The target was the Rus Holliday junction resolvase from Caudoviricetes: MDCLCRVDEHDQLVYRLEFAQRPWTTNAERAGNRWERAELVKTWRSAFHVLAKSEKIPEMEWITVTVEPHQKGGRLQDVGACNPAVKAAVDGIVDAGVLPDDSSQYMKSLLFLPPQNDRNSLVLYIRGAKKERAR

The starting binder was a nanobody of 117 residues: EVQLVESGGGLVQPGGSLRLSCAASGGTSDNNLMGWFRQAPGKEREFVAAIIINIGFAAYADSVKGRFTISADNSKNTAYLQMNSLKPEDTAVYYCAKGRDYDAYDWGQGTLVTVSS

Folding the sequences together gives this model.
């Protein structure tokens, strides 16, 4: 029985992906129209697809993701408010071949840090174990 | 159906430069992702660089950072790869790629770049 819910950092690969755009929030998503949302999703999904390829992230058995949002100016978004942008970003990571899908079998956890007020950016820390090939 | 036409390959000495172009035409793809992969003899095709045309976001493989620059002309549906400080290890067939769906690409026929004395 697997009773472990934590990650062993000594057995993990760690990758840092950064997209220099402010992540949109649940409130902003509700205020926009559907084709504006579709365009945002497509852009962010493609950006993280490219970022994962550029970092040569291998196929992984599982991953965890730590979310570090950044914004320059304005009222700081609530913790977790940027989940729509993160969903698009994770879809891009899946598109790059890092995981077969983002189901709980492969995507073990998602941790949202508080936003920092310094620059417009989203940083994801991807942790996981490289998939071992037979032979 | 999207057609990709590459140009600009050739023979160049180490330290030289080349500029590759890839013009996309036809098809109804709304994906703004264009990029370059390369394949040397006996090796797998590897990522070189990509750009999201409508916002100008670009990313590079570590092996080419600082030497190669990808750019795009959004009005012409064309991506460019400026390759400077070329090394023999850059010798490959360079393939233009354009995103079709989220996890699929349309590919050009490739253009040969040879870097040798």
């Amino acid at each position: 029985m697997d009773c472990l819910c934590r990650v062993d950092e000594h057995d993990q690969l760690v990758y840092r992906l950064e997209f220099a755009q402010r992540p949109w929030t649940t409130n902003a998503e509700r205020a926009g129209n559907r084709w504006e949302r579709a365009e945002l999703v497509k852009t962010w999904r493609s950006a993280f697809h490219v970022l994962a390829k550029s970092e040569k992230i291998p196929e992984m058995e599982w991953i965890t993701v730590t979310v570090e949002p950044h914004q320059k100016g304005g009222r700081l978004q609530d913790v977790g408010a940027c989940n729509p942008a993160v969903k698009a970003a994770v879809d891009g990571i899946v598109d790059a071949g890092v995981l077969p899908d983002d189901s709980s079998q492969y995507m073990k956890s998602l941790l949202f840090l508080p936003p920092q007020n310094d620059r417009n950016s989203l940083v994801l820390y991807i942790r996981g174990a490289k998939k071992e090939r037979a032979r | 159906e999207v057609q990709l036409v590459e140009s600009g390959g050739g023979l160049v000495q180490p330290g030289g430069s080349l500029r590759l172009s890839c013009a996309a035409s036809g098809g109804t793809s709304d994906n703004n992702l264009m990029g370059w992969f390369r394949q040397a003899p006996g090796k797998e095709r590897e990522f070189v660089a990509a750009i999201i045309i409508n916002i100008g976001f670009a990313a590079y493989a570590d092996s080419v950072k600082g030497r190669f620059t990808i750019s795009a002309d959004n009005s012409k549906n064309t991506a460019y790869l400026q390759m400077n400080s070329l090394k023999p290890e850059d010798t490959a067939v360079y393939y233009c790629a354009k995103g079709r769906d989220y996890d699929a690409y349309d590919w050009g026929q490739g253009t040969l770049v040879t870097v040798s004395s």

The site lay mainly along a helical stretch of the target from E39 to E55, joined by F19 on a strand, Q21 and K56 in loops, and D95 on another helix. It offered both nonpolar side chains (F19, A47, V50, L51) and polar or charged ones (such as K42, R45, S46 and H49). Residues are numbered sequentially along each chain, with no antibody numbering scheme, and all mutations were in the binder. Every structure and effect on binding here is a prediction model's presumably reasonable guess, and none was measured.

The first design carried D30S in CDR1 and A58P in CDR2, and predicted affinity fell sharply from the start. D30 had made a backbone hydrogen bond with target K42, while A58 had no steady contact. The mutant could not be placed reliably on the target. Proline restricts the backbone and may have distorted CDR2, but it was not tested alone.

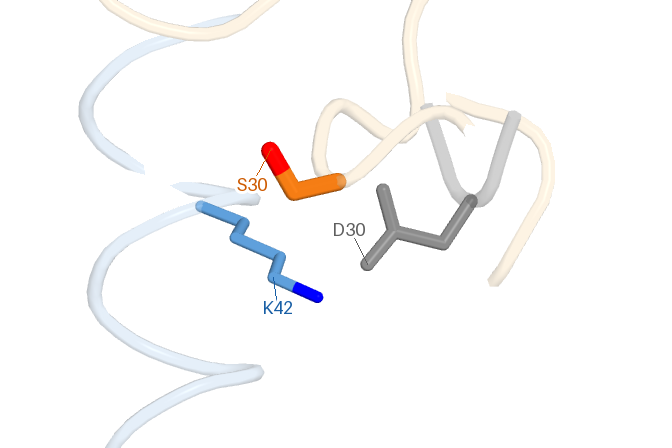
D30S beside target K42, with the old side chain in gray, the new one in orange and the target in blue. These views use one predicted model apiece and draw its polar contacts as dashes; only those that persist from model to model count as bonds in the text.

Pairing D30S with D103S in CDR3 gave a design superior to the start by the score. S30 only grazed target K42, and S103 lay against target D95 as the aspartate had. Removing a negative charge beside D95 plausibly eased repulsion, though either mutation could have contributed. This became the working design, the base for further mutations until something outscored it.

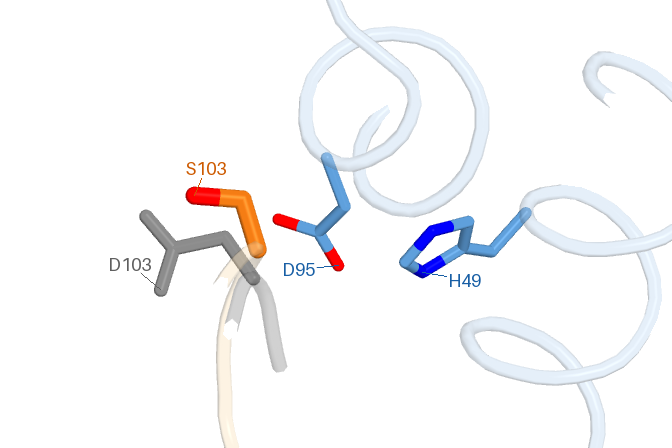
D103S with target H49 and D95.

With A50K in CDR2 and Y102R in CDR3, predicted affinity fell far below that of the working design. Binder A50 had rested on target V50, and Y102 on target R45. The nanobody now sat differently, with K50 hydrogen bonding to the backbone of target V14 and R102 just reaching target E55. A long cation probably suited neither the nonpolar V50 nor the positive R45.

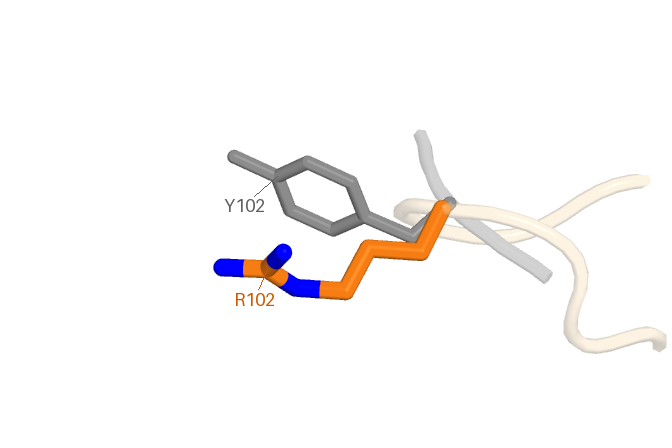
Y102R, with the old binder laid onto the new pose.

S30D and S103N made a design inferior by the score. D30 formed a salt bridge with target K42, and N103 kept the contact with target D95. These contacts did not explain the decline, but they showed that gaining a salt bridge need not improve a design. Both serines stayed.

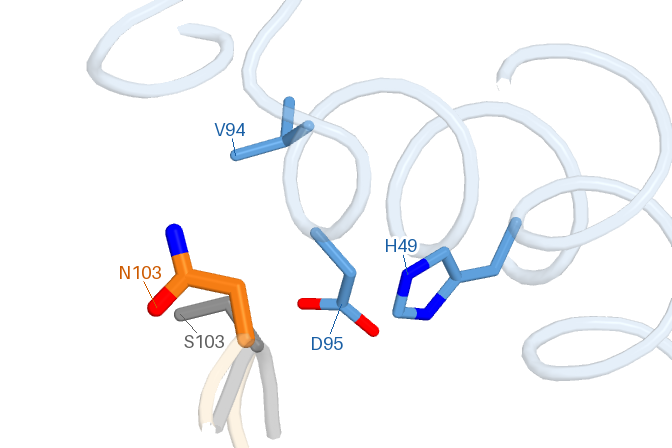
S103N with target H49, V94 and D95.

A59G in CDR2 came with Y105E in CDR3, and predicted affinity fell steeply. Position 59 skimmed target V50 and S54 before and after. Y105 had both packed against target H49 and hydrogen bonded to it, whereas E105 found no steady partner. Binder S103 also left target D95, and binder R100 came close to the like charge of target R45. A new backbone hydrogen bond between binder Y60 and target S54 evidently did not compensate.

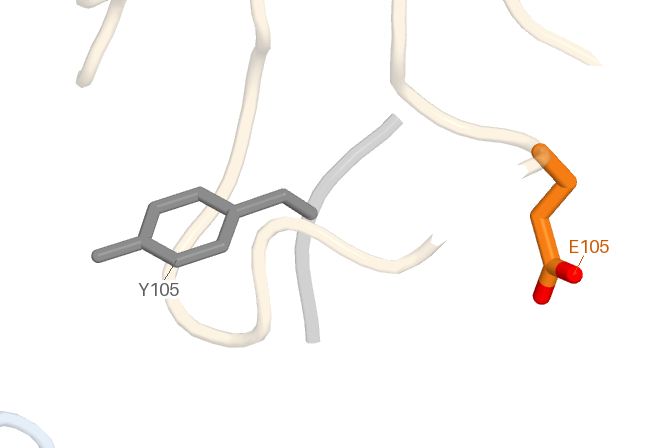
Y105E, with the old binder superimposed on the new pose.

Two CDR2 mutations, I53T and I55H, raised predicted affinity. Position 53 had no steady contact in either form. I55 had lain against target F19 and T43; H55 kept T43 and added a hydrogen bond to target Q21, while binder L33 gained contact with target S46. Histidine can both pack and hydrogen bond, which made it the likelier contributor. Both mutations entered the working design.

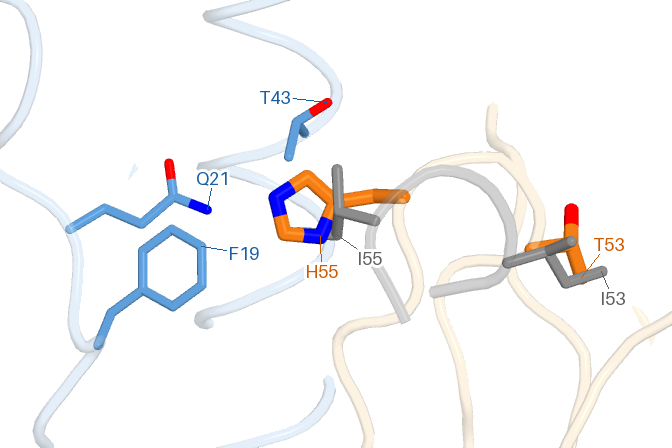
I55H and I53T with target F19, Q21 and T43.

The design with F57L in CDR2 and Y102M was far inferior by the score. F57 had covered target F19, A47 and L51, and Y102 had leaned on target R45 while making a backbone hydrogen bond with target H49. No dependable binding arrangement emerged. Both replacements were hydrophobic, so the size and flat shape of one or both rings probably mattered.

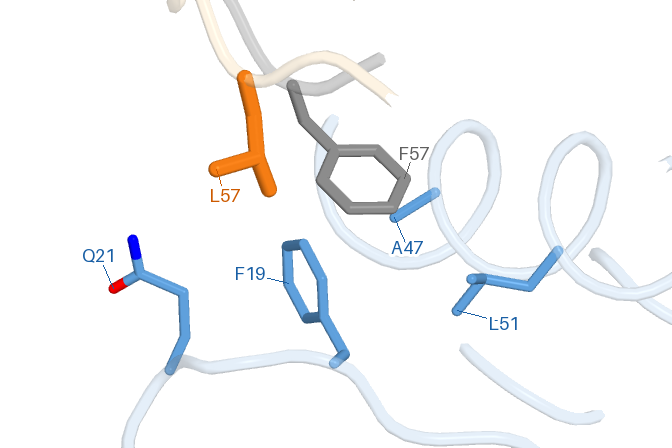
F57L with target F19, Q21, A47 and L51.

S30E and L33S, both in CDR1, brought a large fall in predicted affinity. L33 had spanned target S46, H49 and V50, which the small, polar serine scarcely reached. The binder shifted, and H55 lost its hydrogen bond to target Q21. E30 gained a salt bridge to target R45, and binder N31 gained hydrogen bonds to target S46, H49 and D95, but these apparently could not replace what was lost.

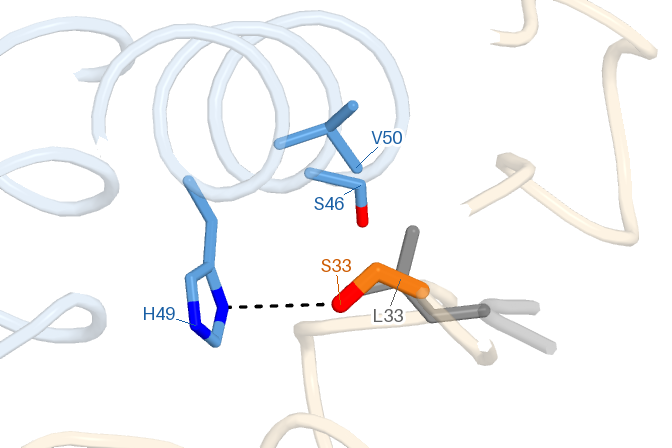
L33S with target S46, H49 and V50.

Next came N32H in CDR1 with A59V, which proved far inferior by the score. Position 32 traded a faint contact with target K42 for one with E39. A59 had touched target V50, and the bulkier valine reached L51 and S54 too, while binder D62 met target L4. Crowding was possible, but the contacts gave no clear reason for so large a loss.

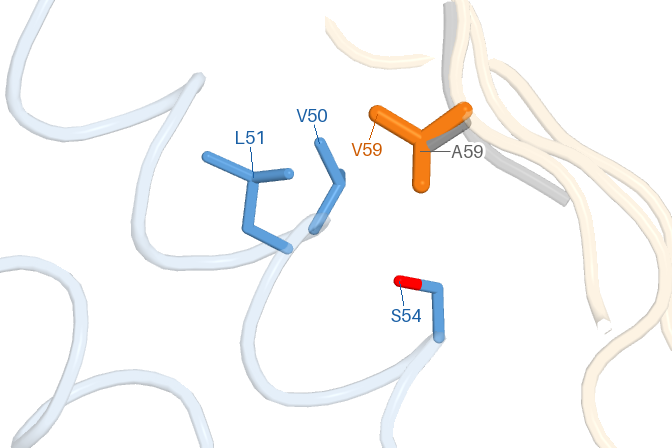
A59V with target V50, L51 and S54.

When F57L was combined with Y102K, predicted affinity fell greatly. Without the rings that had met target F19, A47, L51 and R45, the binder again had no reliable placement. Lysine may also have been repelled by R45. Because F57L never appeared without a change at 102, its own cost remained unknown.

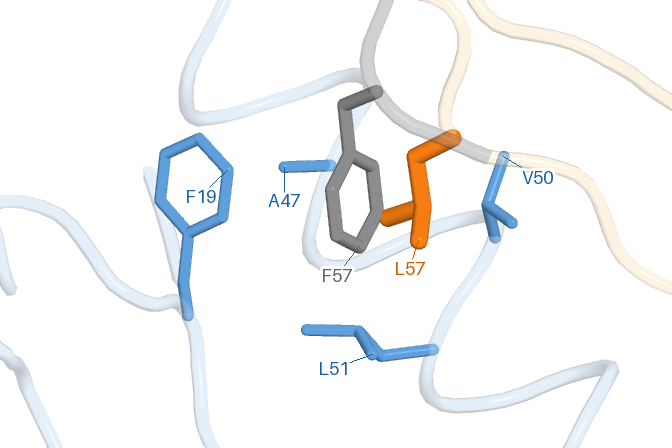
F57L with target F19, A47, V50 and L51.

A59Y with Y102W was far inferior to the working design by the score. A59 had sat against target V50 and Y102 against target R45, and the new complex was too uncertain to interpret. Both side chains grew, so one or both may have been too large to fit against the helix.

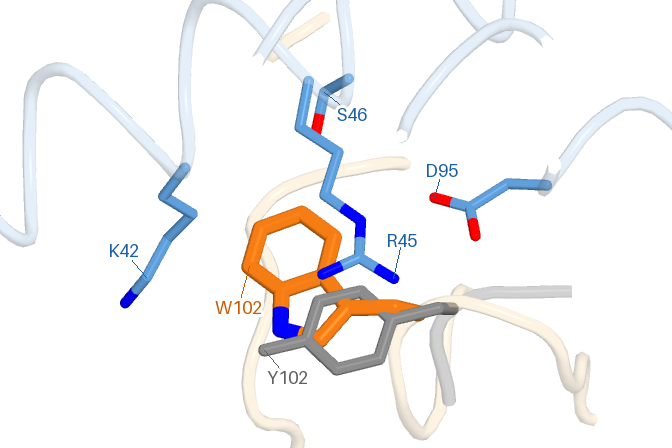
Y102W with target K42, R45, S46 and D95.

After N32Y and L33V, predicted affinity fell heavily. N32 had only brushed target K42; Y32 packed against it, hydrogen bonded to target E39 and made a backbone hydrogen bond with target S46. V33 kept the leucine's partners. However, the binder shifted and its S103 lost target D95, suggesting that the larger tyrosine or the shorter valine disturbed the overall fit.

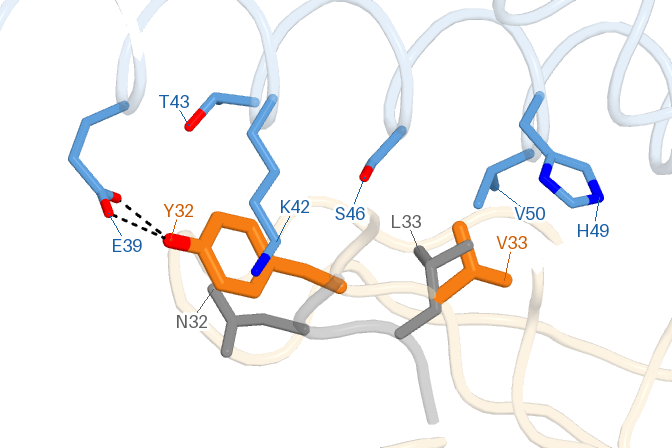
L33V and N32Y with target E39, K42, T43, S46, H49 and V50.

S30G, together with I52V in CDR2, left predicted affinity about unchanged. G30 made a backbone hydrogen bond with target K42, which serine had hardly touched, and binder N32 gained a hydrogen bond to target S46. V52 covered target S46 and A47 as isoleucine had, so the smaller side chain seemed sufficient. The working design stayed as it was.

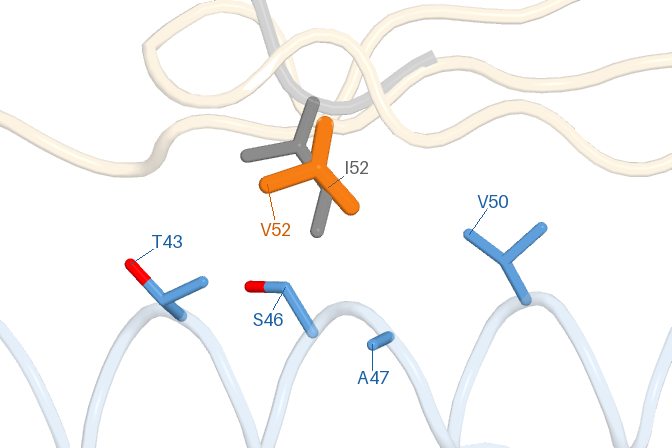
I52V with target T43, S46, A47 and V50.

L33I with I52V was superior by the score, and both mutations were carried forward. The partners were unchanged: target S46, H49 and V50 for position 33, and S46 and A47 for position 52. Since the previous design had included I52V without benefit, a closer fit of isoleucine at 33 was a reasonable inference, though not an isolated effect.

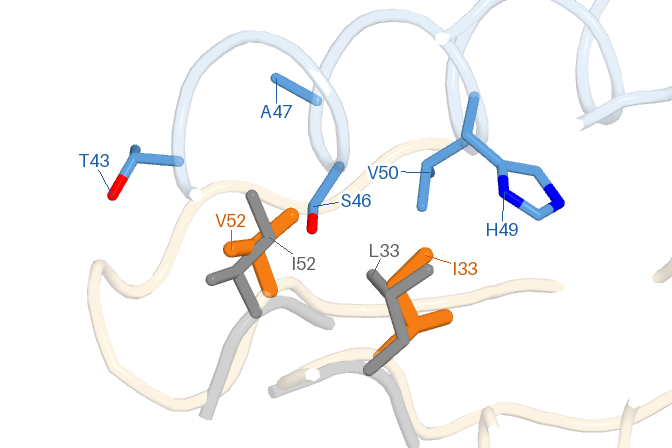
L33I and I52V with target T43, S46, A47, H49 and V50.

With I33A and A59G, predicted affinity fell. A33 hardly reached target S46, H49 and V50, and G59 lost a faint contact with target L51. Binder Y102 and S103 came away from target R45 and D95, and the salt bridge from framework E46 to target K56 broke. As with L33S, binder N31 gained hydrogen bonds that seemed a poor substitute for packing.

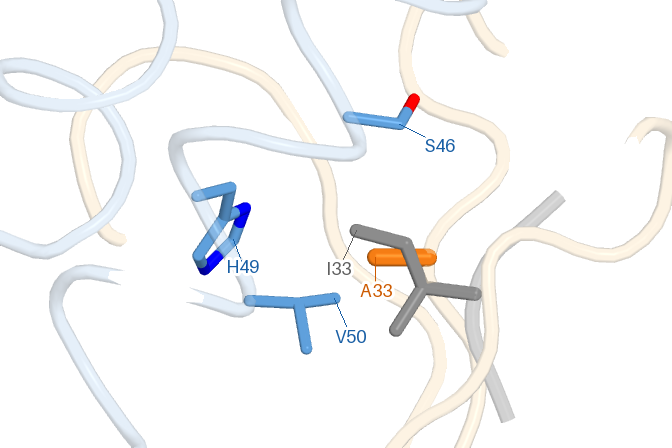
I33A with target S46, H49 and V50.

N31V and I33L in CDR1 produced a design inferior by the score. Position 31 exchanged a light touch on target K42 for one on S46. L33 kept target H49 and V50 but lost S46, while binder Y102 gained target D95. This agreed with a preference for isoleucine at 33, although N31V could also have been responsible.

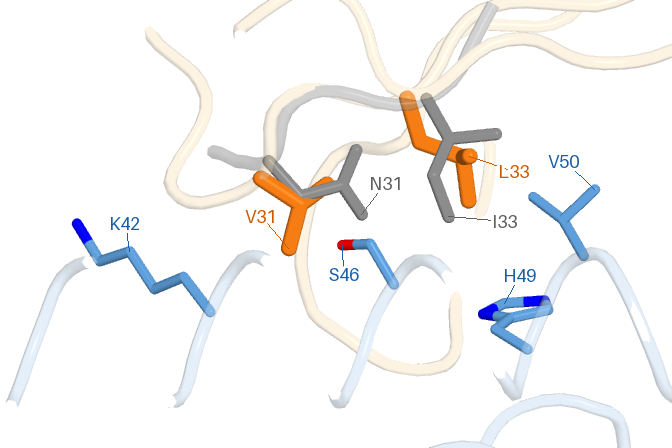
I33L and N31V with target K42, S46, H49 and V50.

The best design overall therefore carried D30S, L33I, I52V, I53T, I55H and D103S. It was far superior to the start by the score, and its interface was predicted with confidence.

Its sequence was: EVQLVESGGGLVQPGGSLRLSCAASGGTSSNNIMGWFRQAPGKEREFVAAIVTNHGFAAYADSVKGRFTISADNSKNTAYLQMNSLKPEDTAVYYCAKGRDYSAYDWGQGTLVTVSS

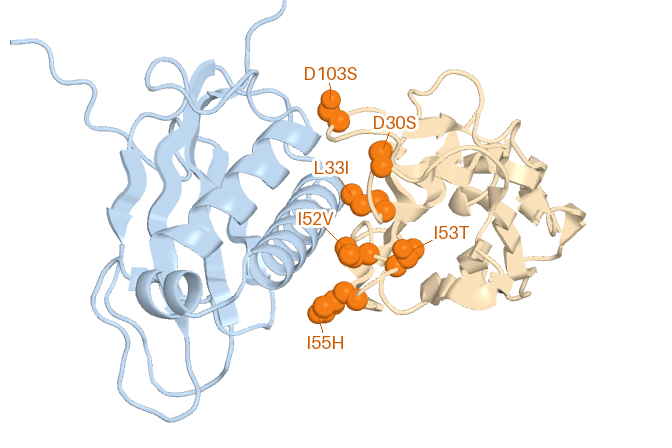
The final complex, with the target in pale blue, the binder in pale orange and the side chains that differ from the start as orange spheres.

Against this target, the predictions favored close nonpolar packing along the helix: isoleucine at binder position 33 over target S46, H49 and V50, valine or isoleucine at 52, and small alanines at 50 and 59. Aromatic binder residues surrounded this core, with F57 on target F19, A47 and L51, Y102 on R45, Y105 on H49 and K53, and framework F47 on K53 and S54. At the edges, the favored binder had histidine at 55 to hydrogen bond with target Q21, E46 paired with target K56, and neutral serines at 30 and 103.

Because mutations came in pairs, each preference was an inference. With that caution, the predictions argued against shrinking position 33, replacing the aromatic residues at 57, 102 or 105, adding bulk at 32, 50 or 59, putting proline at 58, or setting an acid beside target D95. Extra hydrogen bonds and salt bridges did not raise predicted affinity when packing on the helix was lost.